Substitutions in a minibinder against the PH domain of human FAN

Target, the BEACH-type PH domain of human protein FAN: NISEKLHMECKAEMVTPLVTNPGHVCITDTNLYFQPLNGYPKPVVQITLQDVRRIYKRRHGLMPLGLEVFCTEDDLCSDIYLKFYEPQDRDDLYFYIA

Starting binder, 74 residues: GVSNKTLSQALIKFDQLILYLREQGVKLHKIDFSDAFEKLLEIDFGLKISDFSKSQKKDIKEYIKDRASSFYLN

The predicted pose of the binder on its target:
Amino acid sequence: NISEKLHMECKAEMVTPLVTNPGHVCITDTNLYFQPLNGYPKPVVQITLQDVRRIYKRRHGLMPLGLEVFCTEDDLCSDIYLKFYEPQDRDDLYFYIA
Amino acid sequence: GVSNKTLSQALIKFDQLILYLREQGVKLHKIDFSDAFEKLLEIDFGLKISDFSKSQKKDIKEYIKDRASSFYLN
């Protein structure tokens, strides 16, 4: 099959109900991936960019480091909530997807 | 007064509460987010909105507005 072309990769954390899970965000021409660091039991999250319905820049606490991605309109909560270490990484990802 | 560190922690915990409620199947568009945040402050932090400075209250209002707008666009 066709291979995906990597566009961007950076460190981030996935925000979950109990904790934040550090890992790597990768974005290709077709998908957004979040890969947790070794030793964290969560699976790789894969989101097809064509399925993205809404994306919001968020303040995580008081810092402009959050990004929420929504793939359904019926469920108003995000399919993934990412916290970045650098605002520029968050903004770069936002503008690529938006 | 209440520190910005404490406010930041409360907002982060509220984000996590929202994700928890979604996981449990709660219909988020029916939630009064201002009321829910006030209850979280009371229960988890022992605080009231009146404990925050004017600048902090503005931050809270903007945060709640942003979260609510995600759920009222349906």
């Amino acid at each position: 099959n066709i291979s995906e072309k990597l566009h961007m990769e950076c460190k981030a954390e996935m925000v979950t109900p109990l904790v934040t899970n550090p890992g790597h965000v990768c974005i290709t021409d077709t998908n957004l991936y979040f890969q947790p660091l070794n030793g964290y039991p969560k699976p790789v999250v894969q989101i097809t960019l064509q399925d993205v319905r809404r994306i919001y820049k968020r303040r995580h606490g008081l810092m402009p480091l959050g990004l929420e991605v929504f793939c359904t309109e019926d469920d108003l909560c995000s399919d993934i909530y990412l916290k970045f270490y650098e605002p520029q990484d968050r903004d770069d990802l936002y503008f690529y997807i938006a | 007064g209440v520190s910005n560190k404490t406010l930041s922690q409360a907002l982060i915990k509220f984000d996590q509460l929202i994700l928890y409620l979604r996981e449990q199947g709660v219909k988020l568009h029916k939630i009064d987010f201002s009321d829910a945040f006030e209850k979280l402050l009371e229960i988890d932090f022992g605080l009231k909105i009146s404990d925050f400075s004017k600048s902090q209250k503005k931050d809270i209002k903007e945060y709640i507005k942003d979260r609510a707008s995600s759920f009222y666009l349906n």

The site combined target strands bearing Arg54, Tyr56, Arg58, Glu68, Phe70 and Tyr81 with loops around Pro17, Arg59 to Leu62, and Asp79. The binder met it with helices 1 and 3. All structures and outcomes here were computed, and none was measured in an experiment. Every substitution was made in the binder, starting from the best design so far.

Round 1. Asn4→Met and Asp59→Lys replaced two residues lying against target Leu62; Asp59 also formed a salt bridge with target Arg59. Computed binding was far weaker, and the pair was dropped. The binder could not be placed reliably. Repulsion between the new lysine and target Arg59 was plausible, but its effect could not be separated from the methionine's.

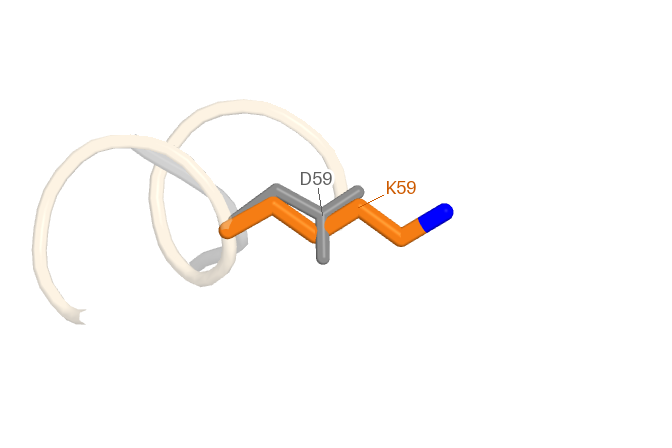
Binder Asp59→Lys with the old binder laid onto the new pose, in the close-up colours of gray for the old side chain, orange for the new and blue for any target residues drawn. Only one of the repeated predictions is pictured each time, with dashes for its possible hydrogen bonds; the discussion ignores those that don't recur across predictions.

Round 2. Asp59→Glu lengthened the acid facing target Arg59, and Arg67→Val removed an arginine that paired with target Glu68 but sat near the like charge of Arg58. Calculations indicated that this probably disfavored complex formation, and neither was kept. Binder Glu59 retained the salt bridge but left target Leu62, while Val67 only grazed target Arg58. Valine may have offered too little to such charged surroundings.

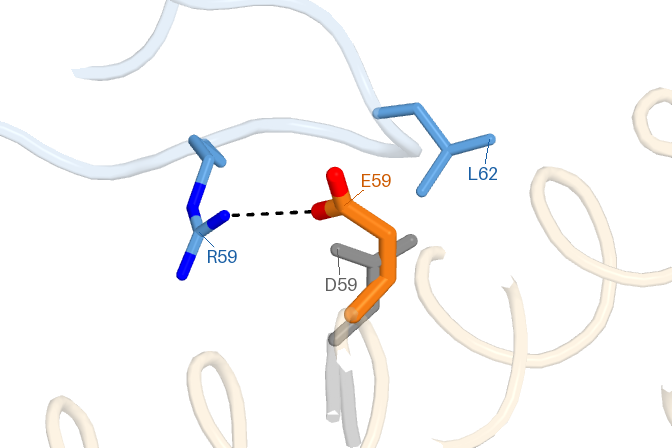
Binder Asp59→Glu with target Arg59 and Leu62.

Round 3. Ile12→Asp, Asp15→Phe and Gln16→Tyr altered helix 1. Ile12 had rested on target His60 and Gly61, Asp15 had hydrogen-bonded to target Tyr81, and Gln16 to the backbone of target Thr16. The predicted hold loosened greatly, so the starting design stayed. No dependable pose emerged, perhaps because neighbouring anchors had been removed together.

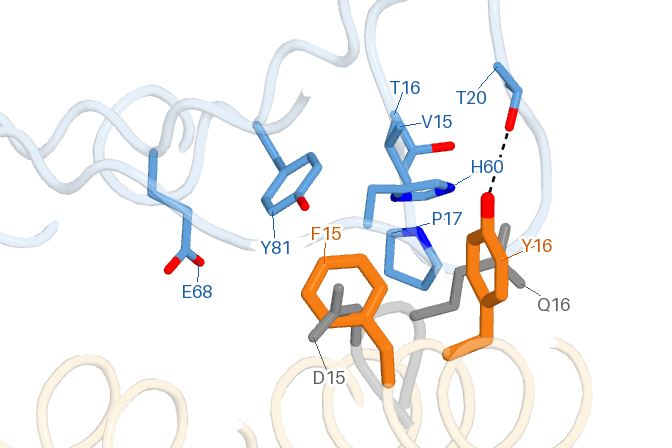
Binder Gln16→Tyr and Asp15→Phe with target Thr16, Pro17, His60 and Tyr81.

Round 4. Ile12→Asn and Gln16→Asp changed the same loop-facing positions, and Leu73→Tyr replaced a helix 3 contact with target Arg54. Modelled binding was much weaker, and the set was discarded. The binder's placement was too uncertain for contacts to explain the loss.

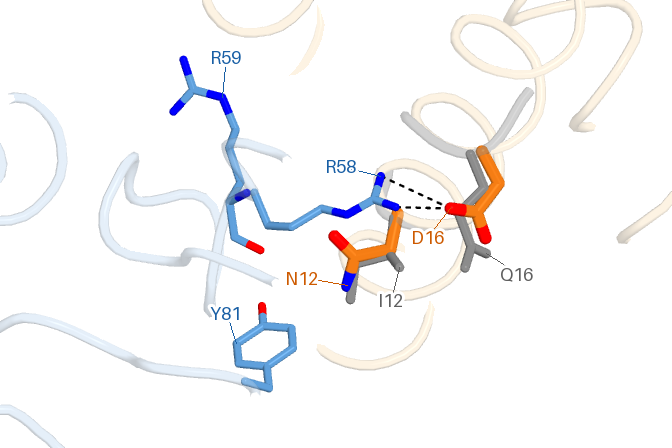
Binder Gln16→Asp and Ile12→Asn, the old binder laid onto the new pose, with target Arg58, Arg59 and Tyr81.

Round 5. Ile18→Asp changed a residue with no steady target contact, while Arg22→Tyr and Phe71→Leu replaced residues touching target Cys77 and Leu76, respectively. Calculations indicated that the set disfavored complex formation, and it was not kept. Again the pose was unresolved. An aspartate at position 18 might have disturbed the binder's own packing, though nothing isolated it.

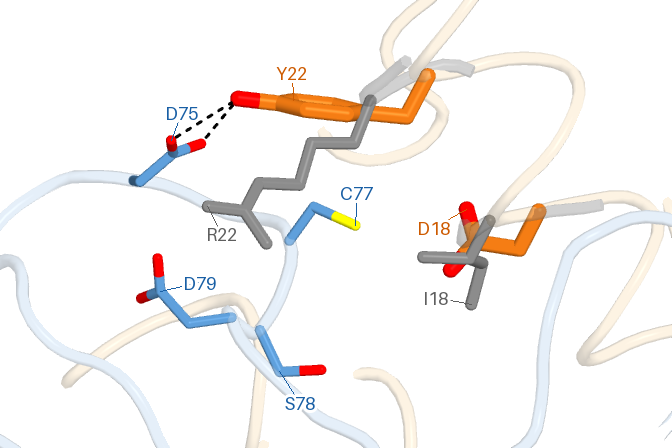
Binder Arg22→Tyr and Ile18→Asp with target Asp75, Cys77, Ser78 and Asp79.

Round 6. Lys61→Glu, Arg67→Thr and Ser70→Ile all fell in helix 3. Lys61 had no steady target partner, Arg67 lay by target Arg58 and Glu68, and Ser70 touched target Tyr56 and hydrogen-bonded to Arg58. The predicted hold tightened greatly, making this the best design so far. Binder Ile70 lay against target Tyr56, Arg58 and Phe70, with a backbone hydrogen bond to Arg54. Thr67 hydrogen-bonded to target Arg58, and Glu61 stayed off the interface. Binder Asp15 and Glu62 gained salt bridges to target Arg58 and Arg59, respectively. Broader nonpolar packing and less repulsion near the target arginines probably contributed, in unknown shares.

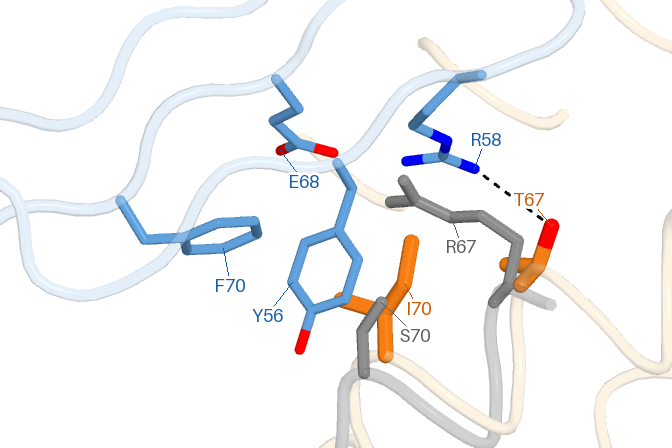
Binder Ser70→Ile and Arg67→Thr with target Tyr56, Arg58, Glu68 and Phe70.

Round 7. Ser8→Ile, Ile12→Lys and Gln16→Leu replaced residues contacting target Gly61, His60 and Gly61, and Thr16 and Pro17, respectively. Far weaker binding was computed, and the round 6 design stood. The new side chains touched the same loops, but the hydrogen bond to target Thr16 disappeared, and binder Leu7 left target Leu62. A lysine near the target's arginine-rich stretch may have added to the cost.

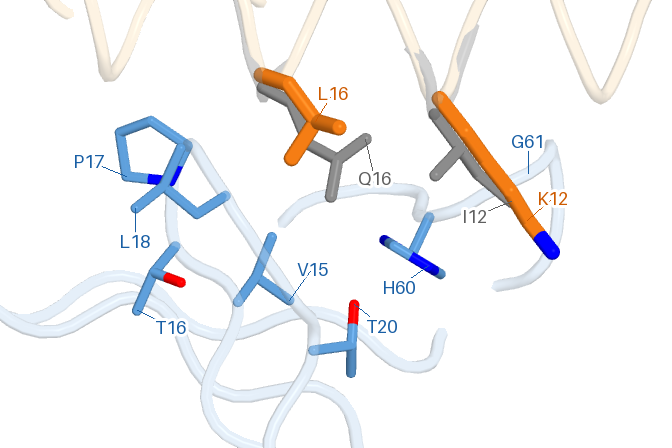
Binder Gln16→Leu and Ile12→Lys with target Thr16, Pro17, His60 and Gly61.

Round 8. Gln16→Lys, Glu23→Ser and Glu62→Asp replaced, in order, the hydrogen bond donor to target Thr16, a marginal contact with target Pro17 and a salt bridge partner of target Arg59. Calculations indicated that these slightly disfavored complex formation, and they were dropped. Lys16 hydrogen-bonded to target Thr20 and touched target Val15 and Pro17, while Ser23 and Asp62 made no lasting contact. The shorter acid's failure to reach target Arg59 could have explained the small loss.

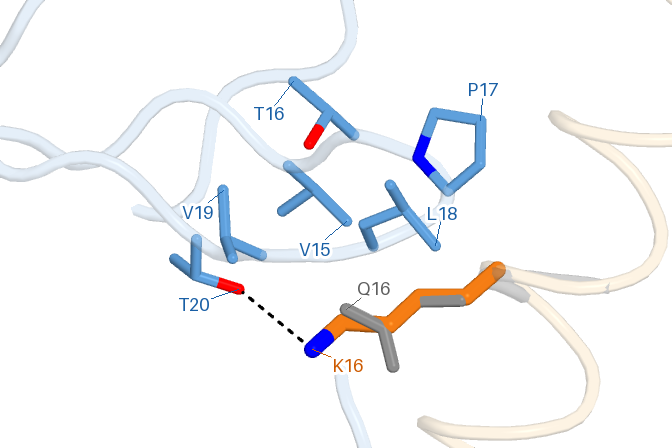
Binder Gln16→Lys with target Val15 through Thr20.

Round 9. Arg22→Lys, Glu23→Gln and Phe71→Tyr came together. Arg22 by then paired with target Glu68 and Asp79 and, like binder Phe71, touched target Phe70; Glu23 brushed target Pro17. The modelled hold tightened slightly, and all three were carried forward. Lys22 kept only the bridge to target Asp79, and Gln23 remained marginal. Tyr71 preserved the ring packing and added hydrogen bonds to target Arg58 and Glu68, while binder Tyr63 engaged target Arg58 and Arg59. The new hydroxyl seemed the likeliest contributor.

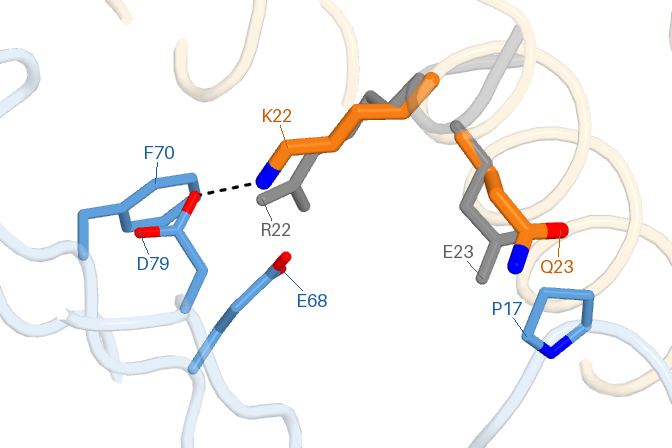
Binder Arg22→Lys and Glu23→Gln with target Pro17, Glu68, Phe70 and Asp79.

Round 10. Ser8→Thr, Gln16→Met and Asn74→Asp replaced residues that hydrogen-bonded to target Gly61, Thr16 and Arg54, respectively. Computed binding was essentially unaltered, and the round 9 design stayed. Those bonds were lost, but Met16 settled against target Pro17 and Val19, and binder Asp66 paired with target Arg59. Gains and losses apparently balanced.

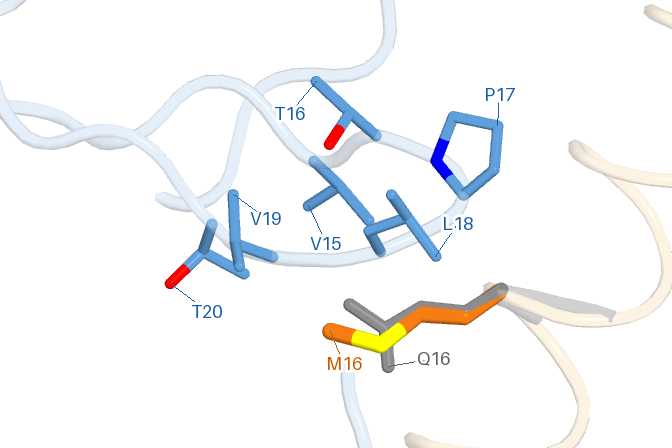
Binder Gln16→Met with target Val15 through Thr20.

Round 11. Tyr71→Phe removed the hydroxyl bonded to target Arg58 and Glu68, Tyr72→Asn changed a residue without steady target contact, and Leu73→Lys changed one that grazed target Arg54. Calculations indicated that the set disfavored complex formation, and it was discarded. Phe71 retained only its packing against target Phe70, Asn72 found no partner, and Lys73 skimmed target Tyr56. Binder Tyr63 also lost its hydrogen bonds to the target. This fitted a useful role for the Tyr71 hydroxyl without proving it.

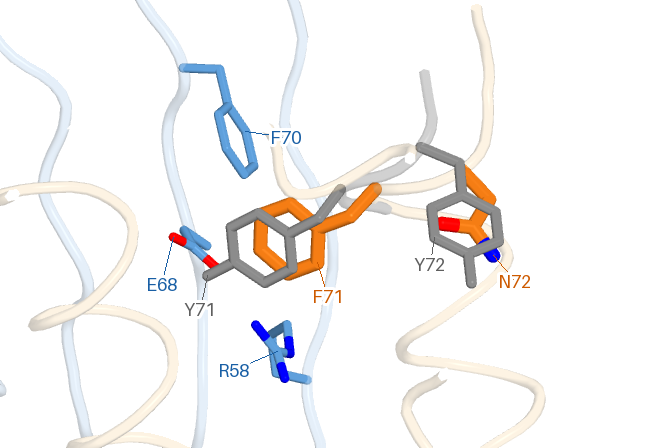
Binder Tyr71→Phe and Tyr72→Asn with target Arg58, Glu68 and Phe70.

Round 12. Asp59→Glu, beside target Arg59 and Leu62, was combined with Thr67→Tyr, which replaced a hydrogen bond partner of target Arg58. The predicted hold was about unchanged, and neither was adopted. Glu59 kept both contacts, and Tyr67 bonded to and leaned on target Arg58. The preserved interactions probably explained the tolerance, and suggested that valine had been the likelier liability in round 2.

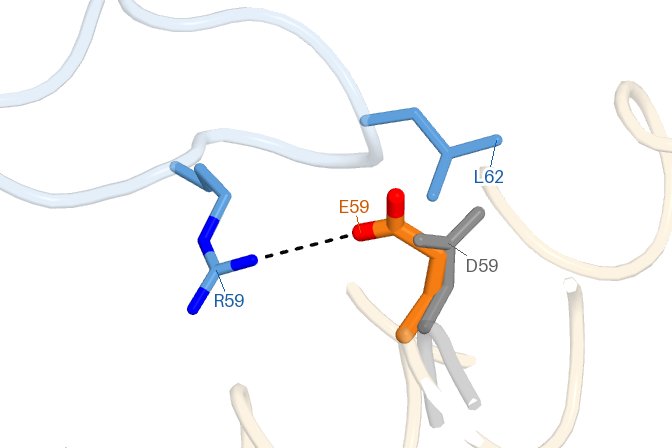
Binder Asp59→Glu with target Arg59 and Leu62.

Round 13. Ile12→Gln and Thr67→Asp changed the residues facing target His60 and Gly61, and target Arg58, respectively. Binding was computed to be much the same, so the round 9 design remained. Gln12 covered the same loop residues, and Asp67 formed a salt bridge with target Arg58, which lost its hydrogen bond to binder Tyr63. Glutamine, uncharged and longer than asparagine, may have supplied enough packing to stand in for isoleucine.

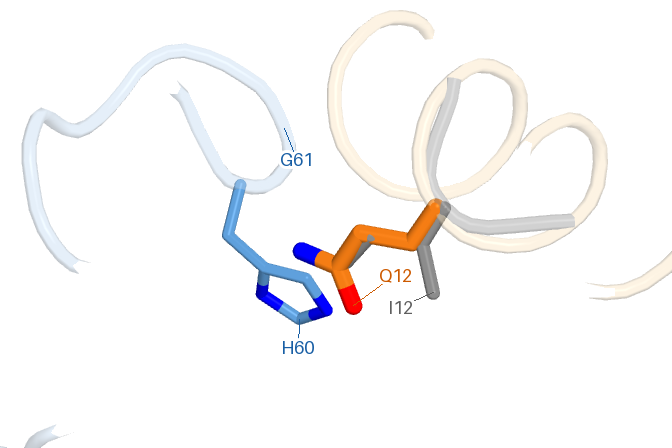
Binder Ile12→Gln with target His60 and Gly61.

Round 14. Ile43→Lys changed a helix 2 residue with no steady target contact, and Ile70→Val trimmed the side chain lying on target Tyr56, Arg58 and Phe70. Calculations indicated that the pair was roughly neutral toward complex formation, and it was not retained. Val70 reached the same target residues and Lys43 reached none, suggesting that the smaller branched side chain sufficed.

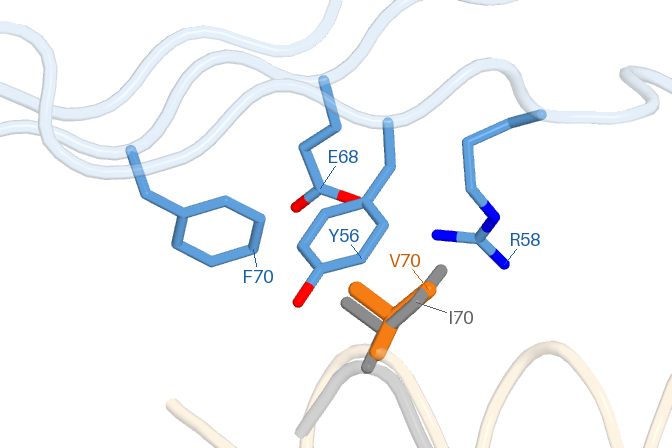
Binder Ile70→Val with target Tyr56, Arg58, Glu68 and Phe70.

Round 15. Lys22→Arg, at the salt bridge to target Asp79, accompanied Ile70→Val, over target Tyr56, Arg58 and Phe70. The predicted hold tightened, and both were kept. Arg22 maintained the bridge and also lay against target Phe70, while Val70 still touched both aromatic rings. Because valine had appeared neutral in round 14, the gain probably came from arginine, whose flat guanidinium group can combine charge pairing with packing.

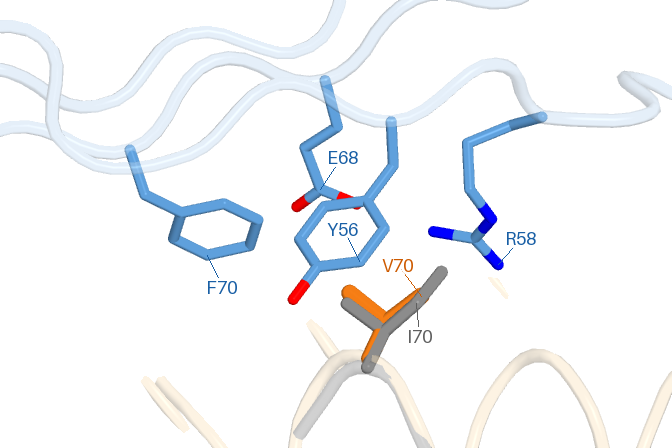
Binder Ile70→Val beside target Tyr56, Arg58, Glu68 and Phe70.

The round 15 design was the best overall, with far better predicted binding than the start. It carried Glu23→Gln, Lys61→Glu, Arg67→Thr, Ser70→Val and Phe71→Tyr, with Arg22 restored.

Final binder: GVSNKTLSQALIKFDQLILYLRQQGVKLHKIDFSDAFEKLLEIDFGLKISDFSKSQKKDIEEYIKDTASVYYLN

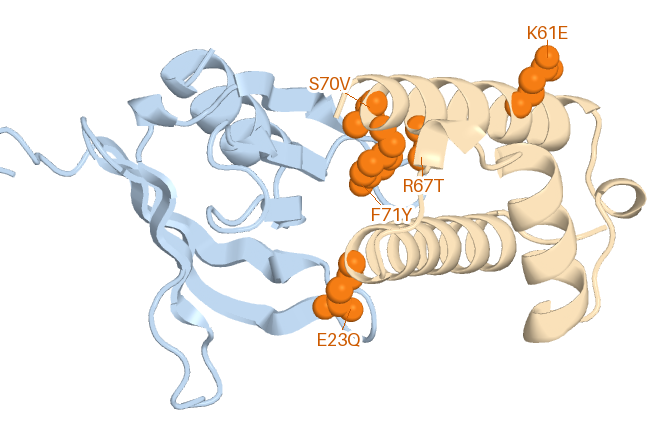
The whole final complex, with the target pale blue, the binder pale orange and the side chains that differ from the start as orange spheres.

On binder helix 3, the predictions favored valine or isoleucine at position 70, against target Tyr56 and Phe70, and tyrosine at 71, reaching target Glu68 and Phe70. Position 67 suited a hydrogen bond acceptor for target Arg58, whether threonine, tyrosine or aspartate. Binder Tyr63 and the acids at 59, 62 and 66 supplied further, shifting partners for the target arginines.

On helix 1, they favored arginine at 22 for target Asp79 and Phe70, aspartate at 15 for target Arg58 and Tyr81, and isoleucine or glutamine at 12 against target His60 and Gly61. Position 16 accepted glutamine or methionine. Binder Leu7 and Leu11 covered target Leu62, while binder Leu19 and Tyr20 covered target Pro17.

The predictions argued against positive charge at binder positions 12, 59 and 67, against losing the Tyr71 hydroxyl, and against changing positions 12 and 16 together. Each of these preferences was inferred from grouped substitutions.